User: The target is the ArnR1-like winged helix-turn-helix domain-containing protein from Spirosoma.

Target sequence: MIITFAQYCILTATYNGATASEVQCKTTLNPLMINFYLNELLKSGFVMIVEQKNTEPLRYEVSELGLIYIEDYERANPELVIRRATYEAGKQ

Starting antibody Fv, numbered sequentially along each chain: VH: EVQLVESGGDLVKPGGSLKLSCAASGFTFSDSSMSWVRQTPDKRLEWVATIISLRSRTYYPDTVKGRFTISRDNAKNTLYLQMSSLKSEDTAMYYCTRKTINTDRQARPMDYWGQGTSVTVSS VL: NIMMTQSPSSLAVSAGEKVTMNCKSSQSLVQGINGNNQLAWYQQKPGQSPKLLIYWASTRESGVPDRFTGSGSGTDFTLTISSVQTEDLAVYYCHQSYNERHFTFGGGTKLEIK

The two are predicted to dock like this:
């Protein structure tokens, strides 16, 4: 099964955890659809909710299954330029 | 044939440290997510740590976070659990477990467990 | 965290009898494209490590006899042994893998053979 471009964008945006607002900032997707995409990915098991305090926005993180599907997508689309681990690159 | 063989269990005093090992064979180790699960003397099972096959992600429950570190050496087909600041509550049989995703890209639970290695934390 | 509650804590039956044991989760375990329940049953015989019996609530692992049946969905799950054999003496644990960041187990059901 192949994930969509929208799913790919959200999965990569949640690589190190993200709120829905952070996903909106990190992607070019229609901002009105972000919560819908996240809820669908949560149901599919491609993202998971990170435990947090009740007063904070929900944080989403790509699951192990989601990571496998990112790799499958990138293998099918080798020309993509997507930054996935900017933390490591940025800390040198 | 899949084999998981734990070692390194010992008697230690509270505050001490111990490193467990799990030697794996019979499967592609680098493709599998691995976990440690412990069984306390009252026979309850408690998950202790997971290391994901991709991106070297690790997860821990709050009971051990900051004290235990799971790691792997794919070249040696070996899983490790570094334990520090040990408490009497850490007394348990420690099992190494394997989890794989099947060819349909669907998650499976832990499908193989080693024989365990015994850790006793006592003054 | 997802709480897993098993009942009864122990039971004893005669060989050949039907046994039913229950597992309840504090939230739905339905997840994935196929709507699978992320619920497994493990058997631990005396002196042995746990062995996977059933995954996705109702799928038997290879080599598990037909007398073991898993059922249920969402939050309520059942393991049934249709005709208990003496070798089925064990503790049975349910386990959720819905939350890969925090796996949890039920407290176990000890099965004894009279």
């Amino acid at each position: 099964m192949i994930i969509t471009f929208a799913q790919y964008c959200i999965l990569t945006a949640t690589y190190n955890g993200a709120t829905a607002s952070e996903v909106q900032c990190k992607t070019t997707l229609n901002p009105l659809m972000i919560n819908f995409y996240l809820n669908e990915l949560l149901k599919s098991g491609f993202v998971m909710i990170v435990e947090q305090k009740n007063t904070e926005p929900l944080r989403y993180e790509v699951s192990e299954l989601g990571l496998i599907y990112i790799e499958d997508y990138e293998r099918a689309n080798p020309e993509l330029v997507i930054r996935r681990a900017t933390y490591e690159a940025g800390k040198q | 044939e899949v084999q998981l063989v734990e070692s390194g269990g010992d008697l230690v005093k509270p505050g001490g440290s111990l490193k467990l090992s799990c030697a794996a064979s019979g499967f592609t180790f680098s493709d599998s997510s691995m976990s440690w699960v412990r069984q306390t003397p009252d026979k309850r099972l408690e998950w202790v740590a997971t290391i994901i096959s991709l991106r070297s992600r690790t997860y821990y429950p709050d009971t051990v976070k900051g004290r235990f570190t799971i790691s792997r050496d794919n070249a040696k087909n070996t899983l490790y659990l570094q334990m520090s600041s040990l408490k009497s509550e850490d007394t348990a049989m420690y099992y190494c477990t394997r989890k794989t995703i099947n060819t349909d890209r669907q998650a499976r639970p832990m499908d193989y467990w080693g024989q365990g290695t015994s850790v006793t934390v006592s003054s | 965290n997802i709480m897993m509650t098993q009942s009864p804590s122990s039971l004893a039956v005669s060989a050949g009898e039907k046994v039913t044991m229950n597992c309840k989760s504090s939230q739905s375990l339905v997840q994935g494209i196929n709507g699978n329940n992320q619920l497994a049953w493990y058997q631990q015989k005396p002196g042995q490590s746990p062995k996977l019996l059933i995954y996705w609530a109702s799928t038997r692992e290879s080599g598990v006899p037909d007398r073991f049946t898993g059922s249920g969905s969402g939050t309520d799950f059942t393991l049934t042994i249709s005709s208990v054999q003496t070798e089925d003496l064990a503790v049975y644990y349910c386990h959720q893998s819905y939350n890969e960041r925090h796996f949890t187990f039920g407290g176990g059901t000890k099965l004894e053979i009279k």

Advisor: Every structure and effect described here is a computed prediction, not a measurement.

User: Does the VL G32L variant retain less predicted affinity than the starting design, our reference?

Advisor: Yes, it retains less. In CDR-L1, leucine keeps glycine's backbone hydrogen bond to target Lys43 and adds packing there. However, VL Gln31 leaves target Gly45, and VH Arg57 loses its bond to the target's Val62 backbone. The added bulk may unsettle the fit.

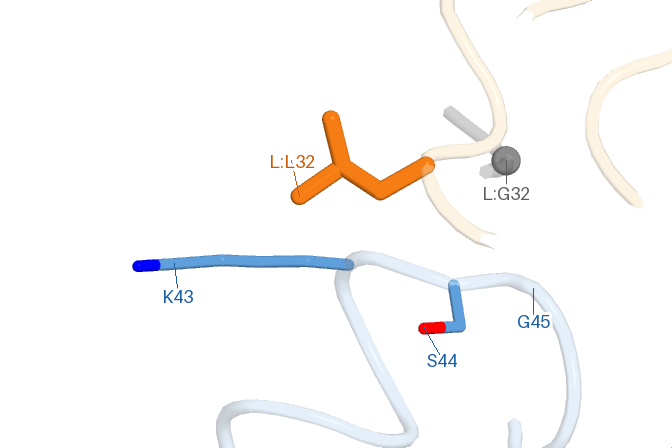
VL G32L near target Lys43, Ser44 and Gly45, with old side chains gray, new ones orange and target residues blue. The close-ups each come from a single predicted structure, whose polar contacts are dashed; only those that persist from model to model count as bonds in the text.

User: Is VH R57W + Y59A predicted to disrupt association with the target?

Advisor: Yes, association is disrupted. In CDR-H2, tryptophan trades arginine's salt bridge to target Glu61 and bond to Val62 for contact with Leu67, while alanine gives up tyrosine's faint contacts. The binder shifts, and VH Arg105 loses the target's helix at Ile68, Tyr69 and Asp72. Either edit could be responsible.

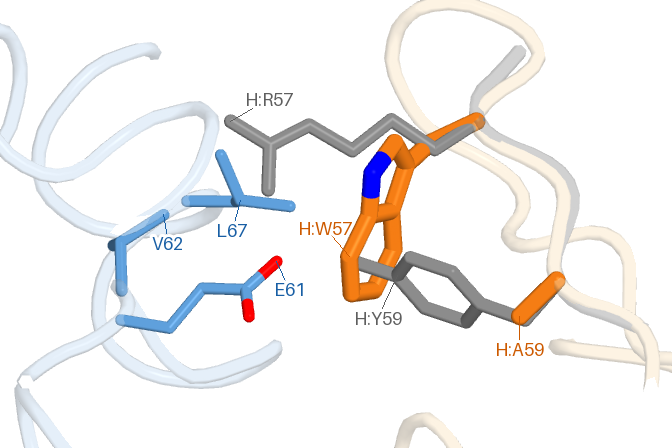
VH R57W + Y59A near target Glu61, Val62 and Leu67, with the old binder overlaid on the new pose.

User: Should VH S33K + VL I33V be considered a predicted downgrade?

Advisor: Yes, a large one, with no reliable placement on the target. In the reference, VH Ser33 in CDR-H1 hydrogen-bonds to target Glu64, and VL Ile33 rests against target Met1 and Phe46. Lysine complements glutamate's charge but may be too long here, although its effect is not isolated.

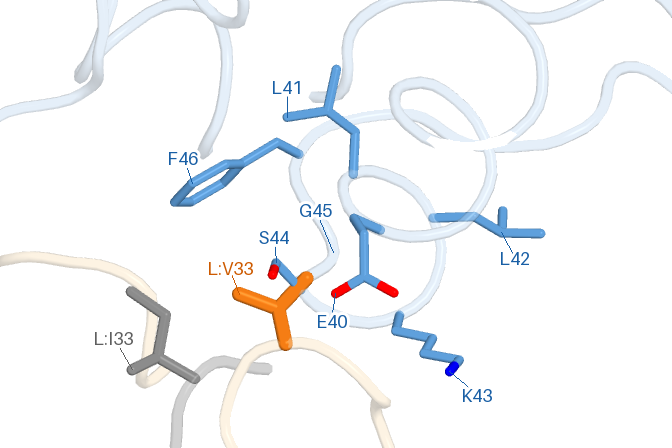
VL I33V overlaid on the earlier pose, beside target residues Glu40 through Phe46.

User: Does VH S33R + I52Y retain less predicted affinity than the reference?

Advisor: Yes, far less, and again the pose is uncertain. VH Ser33 and Ile52 both meet target Glu64, and both replacements are larger. Crowding around that glutamate is a plausible cause.

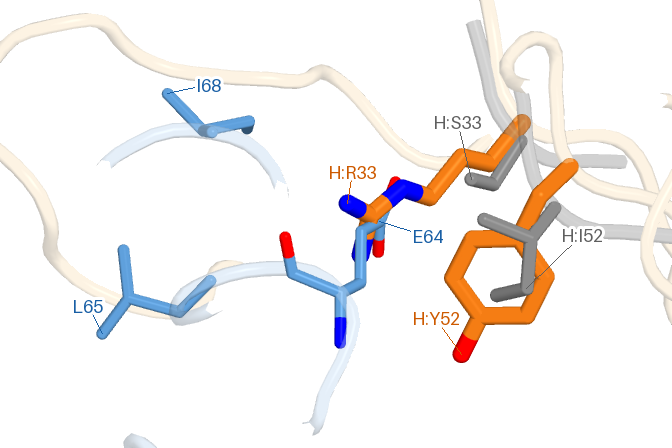
VH S33R + I52Y overlaid on the earlier pose, near target Glu64, Leu65 and Ile68.

User: Does VL R101A disrupt the modelled association?

Advisor: No, it is essentially unaffected. This CDR-L3 position keeps target Met48 but loses Val50 and the salt bridge to Glu61. VH Tyr59 now hydrogen-bonds to that glutamate, and VL Asn99 to the target's Ile49 backbone, which may compensate.

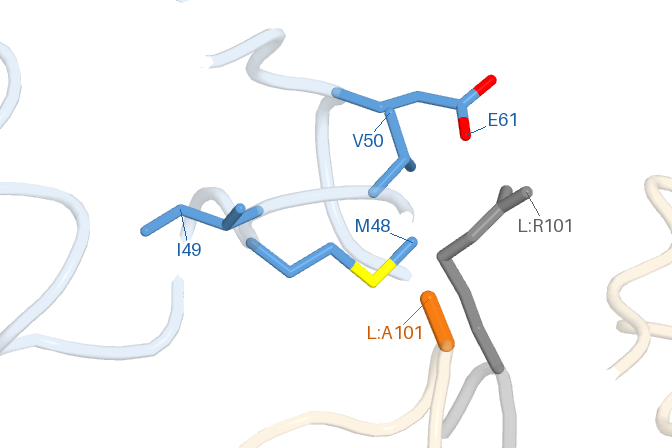
VL R101A beside target Met48, Ile49, Val50 and Glu61.

User: Is VL I33Y + R101K a predicted downgrade from the reference?

Advisor: Yes, a large one. Tyrosine contacts target Ser44 and Gly45 in place of Met1 and Phe46, and the binder shifts. Lysine keeps the Glu61 salt bridge but loses Val50. Since alanine is tolerated at VL 101, the bulky tyrosine is the likelier cause, though it is not tested alone.

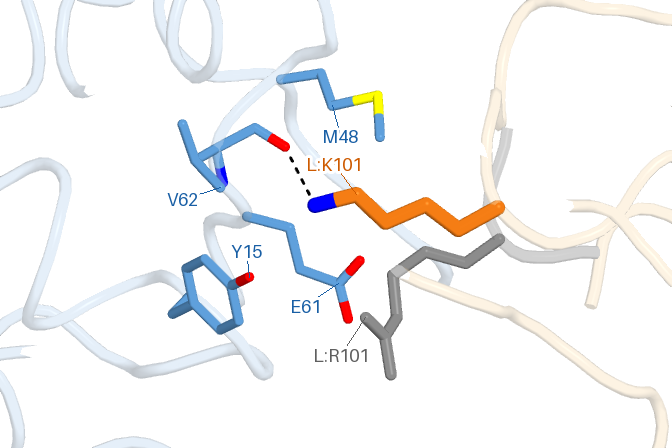
VL R101K near target Tyr15, Met48, Glu61 and Val62, with the old binder overlaid on the new pose.

User: Does VH R55Y retain less predicted affinity?

Advisor: No, about the same. Like arginine, tyrosine in this CDR-H2 position lies against target Tyr15 and Leu67. The hydrogen bond to Tyr15 goes, as does a like-charge approach to target Arg84. Packing seems to matter more here than charge.

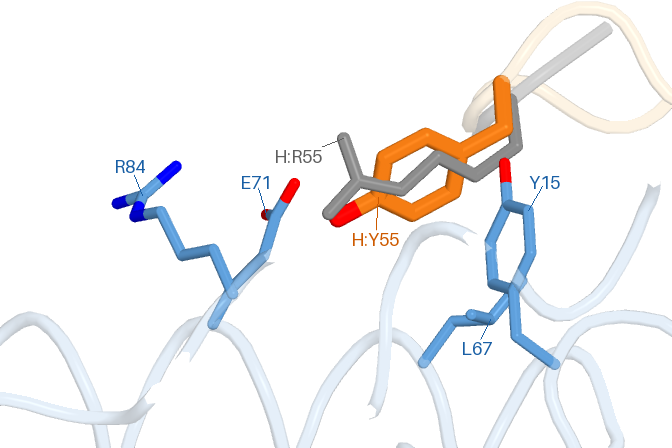
VH R55Y with target Tyr15, Leu67, Glu71 and Arg84.

User: Is VH I52T expected to disrupt association?

Advisor: No, association is promoted, and this becomes the reference. Threonine still contacts target Glu64, and neighboring VH Ser53 gains a backbone hydrogen bond to it. VH Tyr59 also bonds to target Glu61, and VL Glu100 no longer sits close to Glu64's like charge. A smaller, polar side chain probably lets CDR-H2 settle around the glutamate.

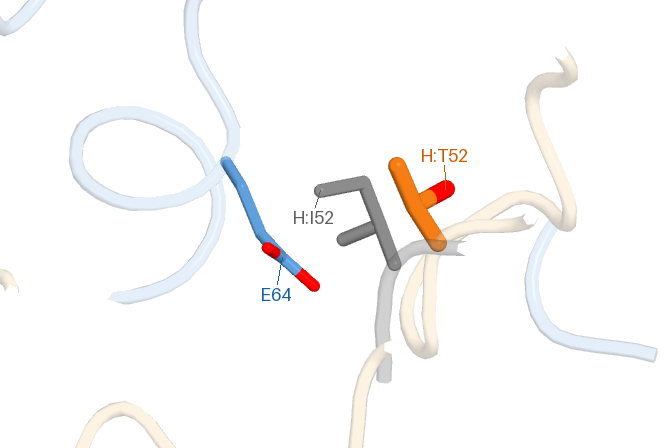
VH I52T beside target Glu64.

User: Should we consider VH S53G + VL I33V a predicted downgrade?

Advisor: Yes, a downgrade. VH Ser53 bonds to target Glu64 through both backbone and side chain, whereas glycine only grazes it. Valine keeps target Met1 and adds Phe46, so the lost hydrogen bonds are the more likely explanation.

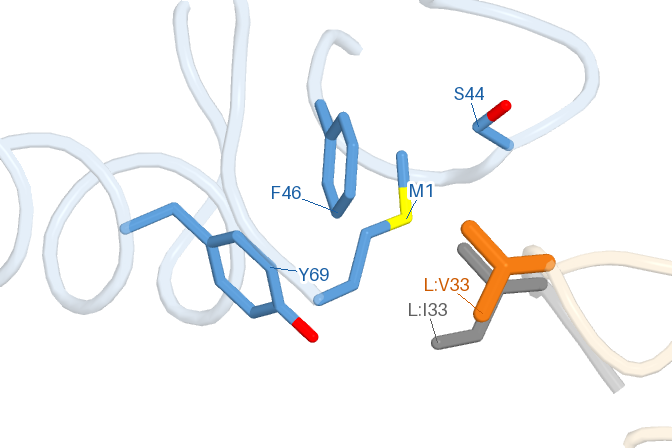
VL I33V with target Met1, Ser44, Phe46 and Tyr69.

User: Does VH L54F + VL R101K retain less predicted affinity?

Advisor: Yes, far less. In CDR-H2, leucine touches target Leu67, Ile68, Glu71 and Lys91, while phenylalanine keeps only Leu67. VH Ser53 also loses its backbone bond to target Glu64. Lysine preserves the Glu61 salt bridge but loses Val50. The rigid ring may fit the helix poorly, though both edits could contribute.

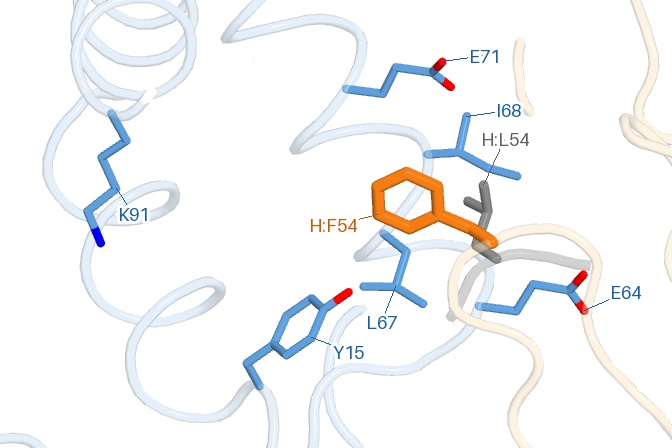
VH L54F with target Tyr15, Glu64, Leu67, Ile68, Glu71 and Lys91.

User: Does VH L54F + S56G disrupt the computed association?

Advisor: Yes, it is disrupted. Phenylalanine keeps most of leucine's contacts this time, but VH Arg55 leaves target Leu67 and approaches Arg84 and Glu88. Glycine removes only a marginal contact with target Gly90. Either the ring or a looser loop might explain the loss.

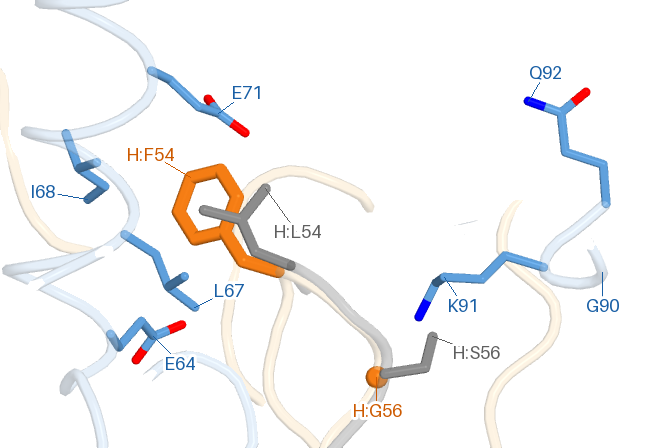
VH L54F + S56G near target Glu64, Leu67, Ile68, Glu71 and Gly90.

User: Is VH R55L + VL E100Q a predicted downgrade?

Advisor: No, essentially a lateral move, so the reference stays. Leucine keeps target Tyr15 and Leu67 and adds Tyr87, but loses a hydrogen bond to Asn16. In CDR-L3, glutamine keeps target Met48 while losing Ser63 and the bond to Glu64's backbone. Neither original charge appears essential, though opposing effects could cancel.

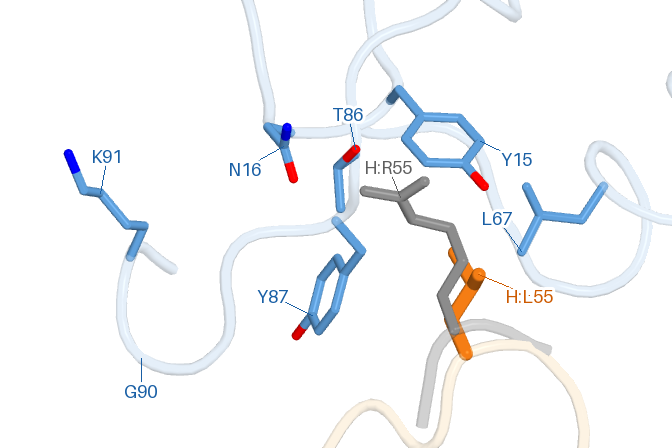
VH R55L near target Tyr15, Asn16, Leu67 and Tyr87.

User: Does VH R57S retain less predicted affinity than the reference?

Advisor: Yes, it retains less. Serine is too short to replace arginine's salt bridge to target Glu61 or its bond to Val62's backbone. VH Tyr59 loses its Glu61 bond too. VH Arg55 pairs with that glutamate instead, apparently without making up the difference.

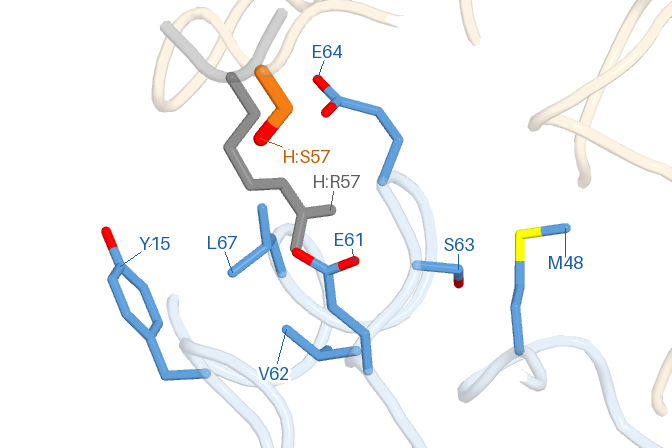
VH R57S near target Tyr15, Glu61 and Val62.

User: Is VH L54F + R105K predicted to disrupt association?

Advisor: Yes, association is disrupted. In CDR-H3, lysine preserves the salt bridge to target Asp72 and contact with Tyr69, but both edited positions lose Ile68. VH Ser53 also loses its bonds to target Glu64. Phenylalanine is the common factor in the VH 54 losses, although it always has a partner edit.

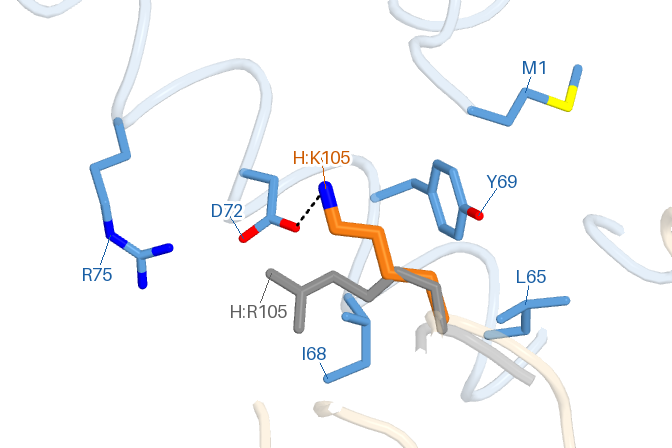
VH R105K near target Ile68, Tyr69, Asp72 and Arg75.

User: Would VL E100Y count as a predicted downgrade?

Advisor: Yes, a downgrade. Tyrosine touches more of the target, adding packing with Glu64 and Leu67 and a bond to Val62's backbone. But the binder shifts, and VH Ser33, Thr52 and Ser53 each lose an interaction with Glu64. The ring seems to displace more valuable contacts than it makes.

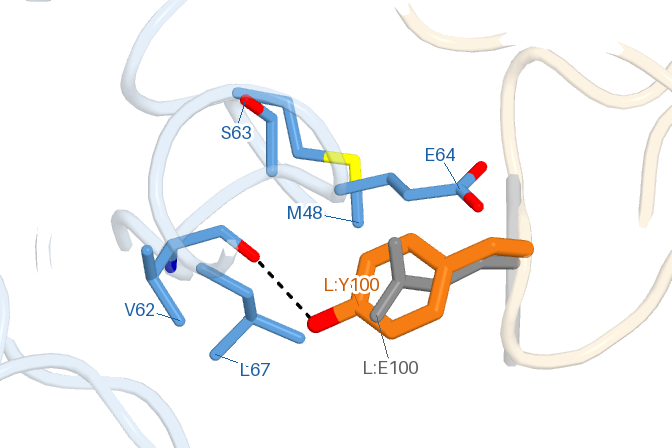
VL E100Y near target Met48, Val62, Ser63, Glu64 and Leu67, with the old binder overlaid on the new pose.

User: Does VL Q38R + R101A retain less predicted affinity?

Advisor: No, it holds more and becomes the reference. Alanine gives up the salt bridge to target Glu61, while VH Tyr59 packs against Met48 and Glu61, perhaps using the freed space. VL Gln31 gains a bond to the target's Leu42 backbone. VL 38, in CDR-L1, makes no lasting contact as either residue. R101A alone is neutral in the starting design, so the gain may depend on Q38R or the inherited VH I52T.

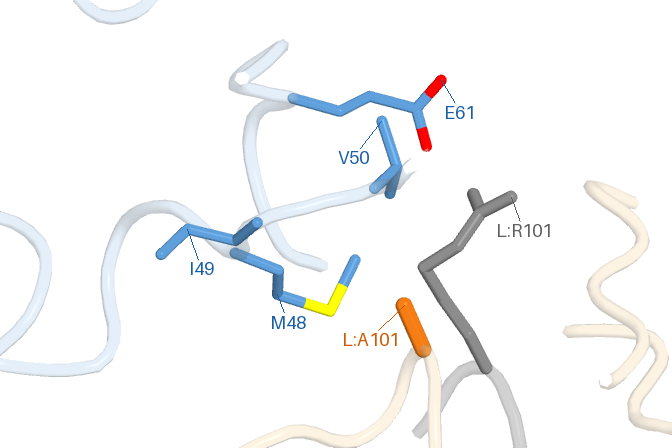
VL R101A with target Met48, Ile49, Val50 and Glu61.

User: Does VH R57E disrupt the modelled association?

Advisor: Yes, severely, leaving no dependable pose. In the reference, arginine pairs with target Glu61 and bonds to the backbones of Tyr15 and Val62. Glutamate cannot donate those bonds and probably repels Glu61.

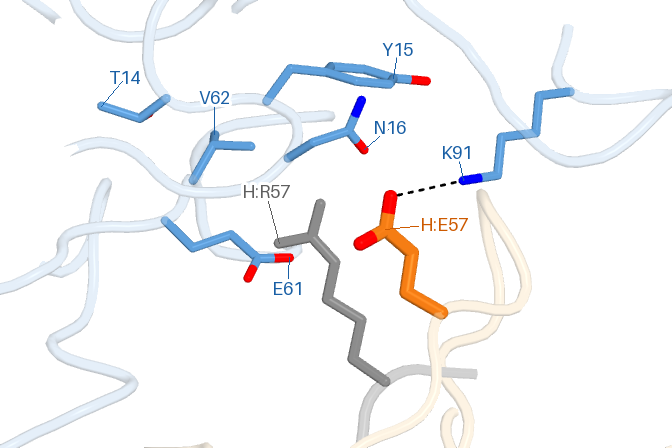
VH R57E near target Tyr15, Glu61 and Val62.

User: Should VH R57S + T100V be considered a predicted downgrade?

Advisor: No, an upgrade, and it becomes the reference. Serine surrenders arginine's bonds and only brushes target Glu61, while VH 100, in CDR-H3, has no stable contact before or after. The contacts do not explain the gain. R57S alone is unfavorable in an earlier reference, so valine may help shape the loop, or the VL edits may make arginine dispensable.

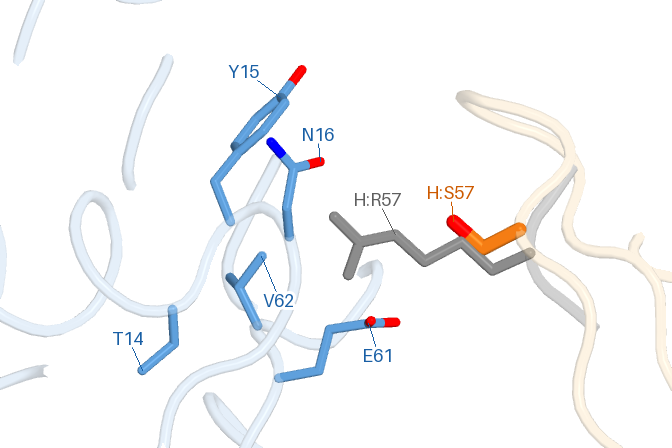
VH R57S near target Thr14, Tyr15, Asn16, Glu61 and Val62.

User: Which design is best overall, and what does this target want from a binder?

Advisor: The best carries VH I52T + R57S + T100V and VL Q38R + R101A. It is predicted to be far better than the start, with a confidently modelled interface.

Final sequence: VH: EVQLVESGGDLVKPGGSLKLSCAASGFTFSDSSMSWVRQTPDKRLEWVATITSLRSSTYYPDTVKGRFTISRDNAKNTLYLQMSSLKSEDTAMYYCTRKVINTDRQARPMDYWGQGTSVTVSS VL: NIMMTQSPSSLAVSAGEKVTMNCKSSQSLVQGINGNNRLAWYQQKPGQSPKLLIYWASTRESGVPDRFTGSGSGTDFTLTISSVQTEDLAVYYCHQSYNEAHFTFGGGTKLEIK

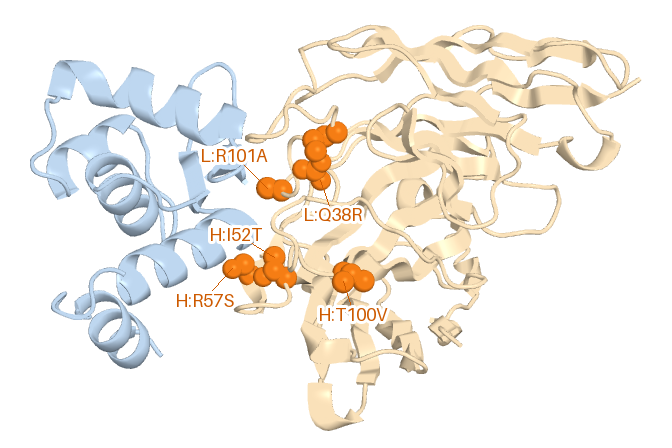
The final complex, with the target pale blue, the binder pale orange and side chains changed from the start as orange spheres.

The predictions favor small polar residues around target Glu64: Ser33, Thr52 and Ser53 in VH. Along the same target helix, they favor VH Leu54 against Leu67 and a positive charge at VH 105 for Asp72. VH 55 suits a side chain that can cover target Tyr15 and Leu67, charged or not.

On the target's strands, VH Tyr59 and a small VL Ala101 cover Met48 and Val50, with the tyrosine hydrogen-bonding to Glu61, so a salt bridge there appears optional in this setting. In CDR-L1, the predictions favor VL Gly32 against the target's Lys43 backbone and an aliphatic VL 33 against Met1.

They disfavor a negative charge at VH 57 and added bulk at VL 32 or VL 100. Larger residues at VH 33, 52 and 54 and VL 33 also look risky, though that evidence comes only from paired edits. Above all, extra contacts are not favored when they cost the hydrogen bonds around target Glu64.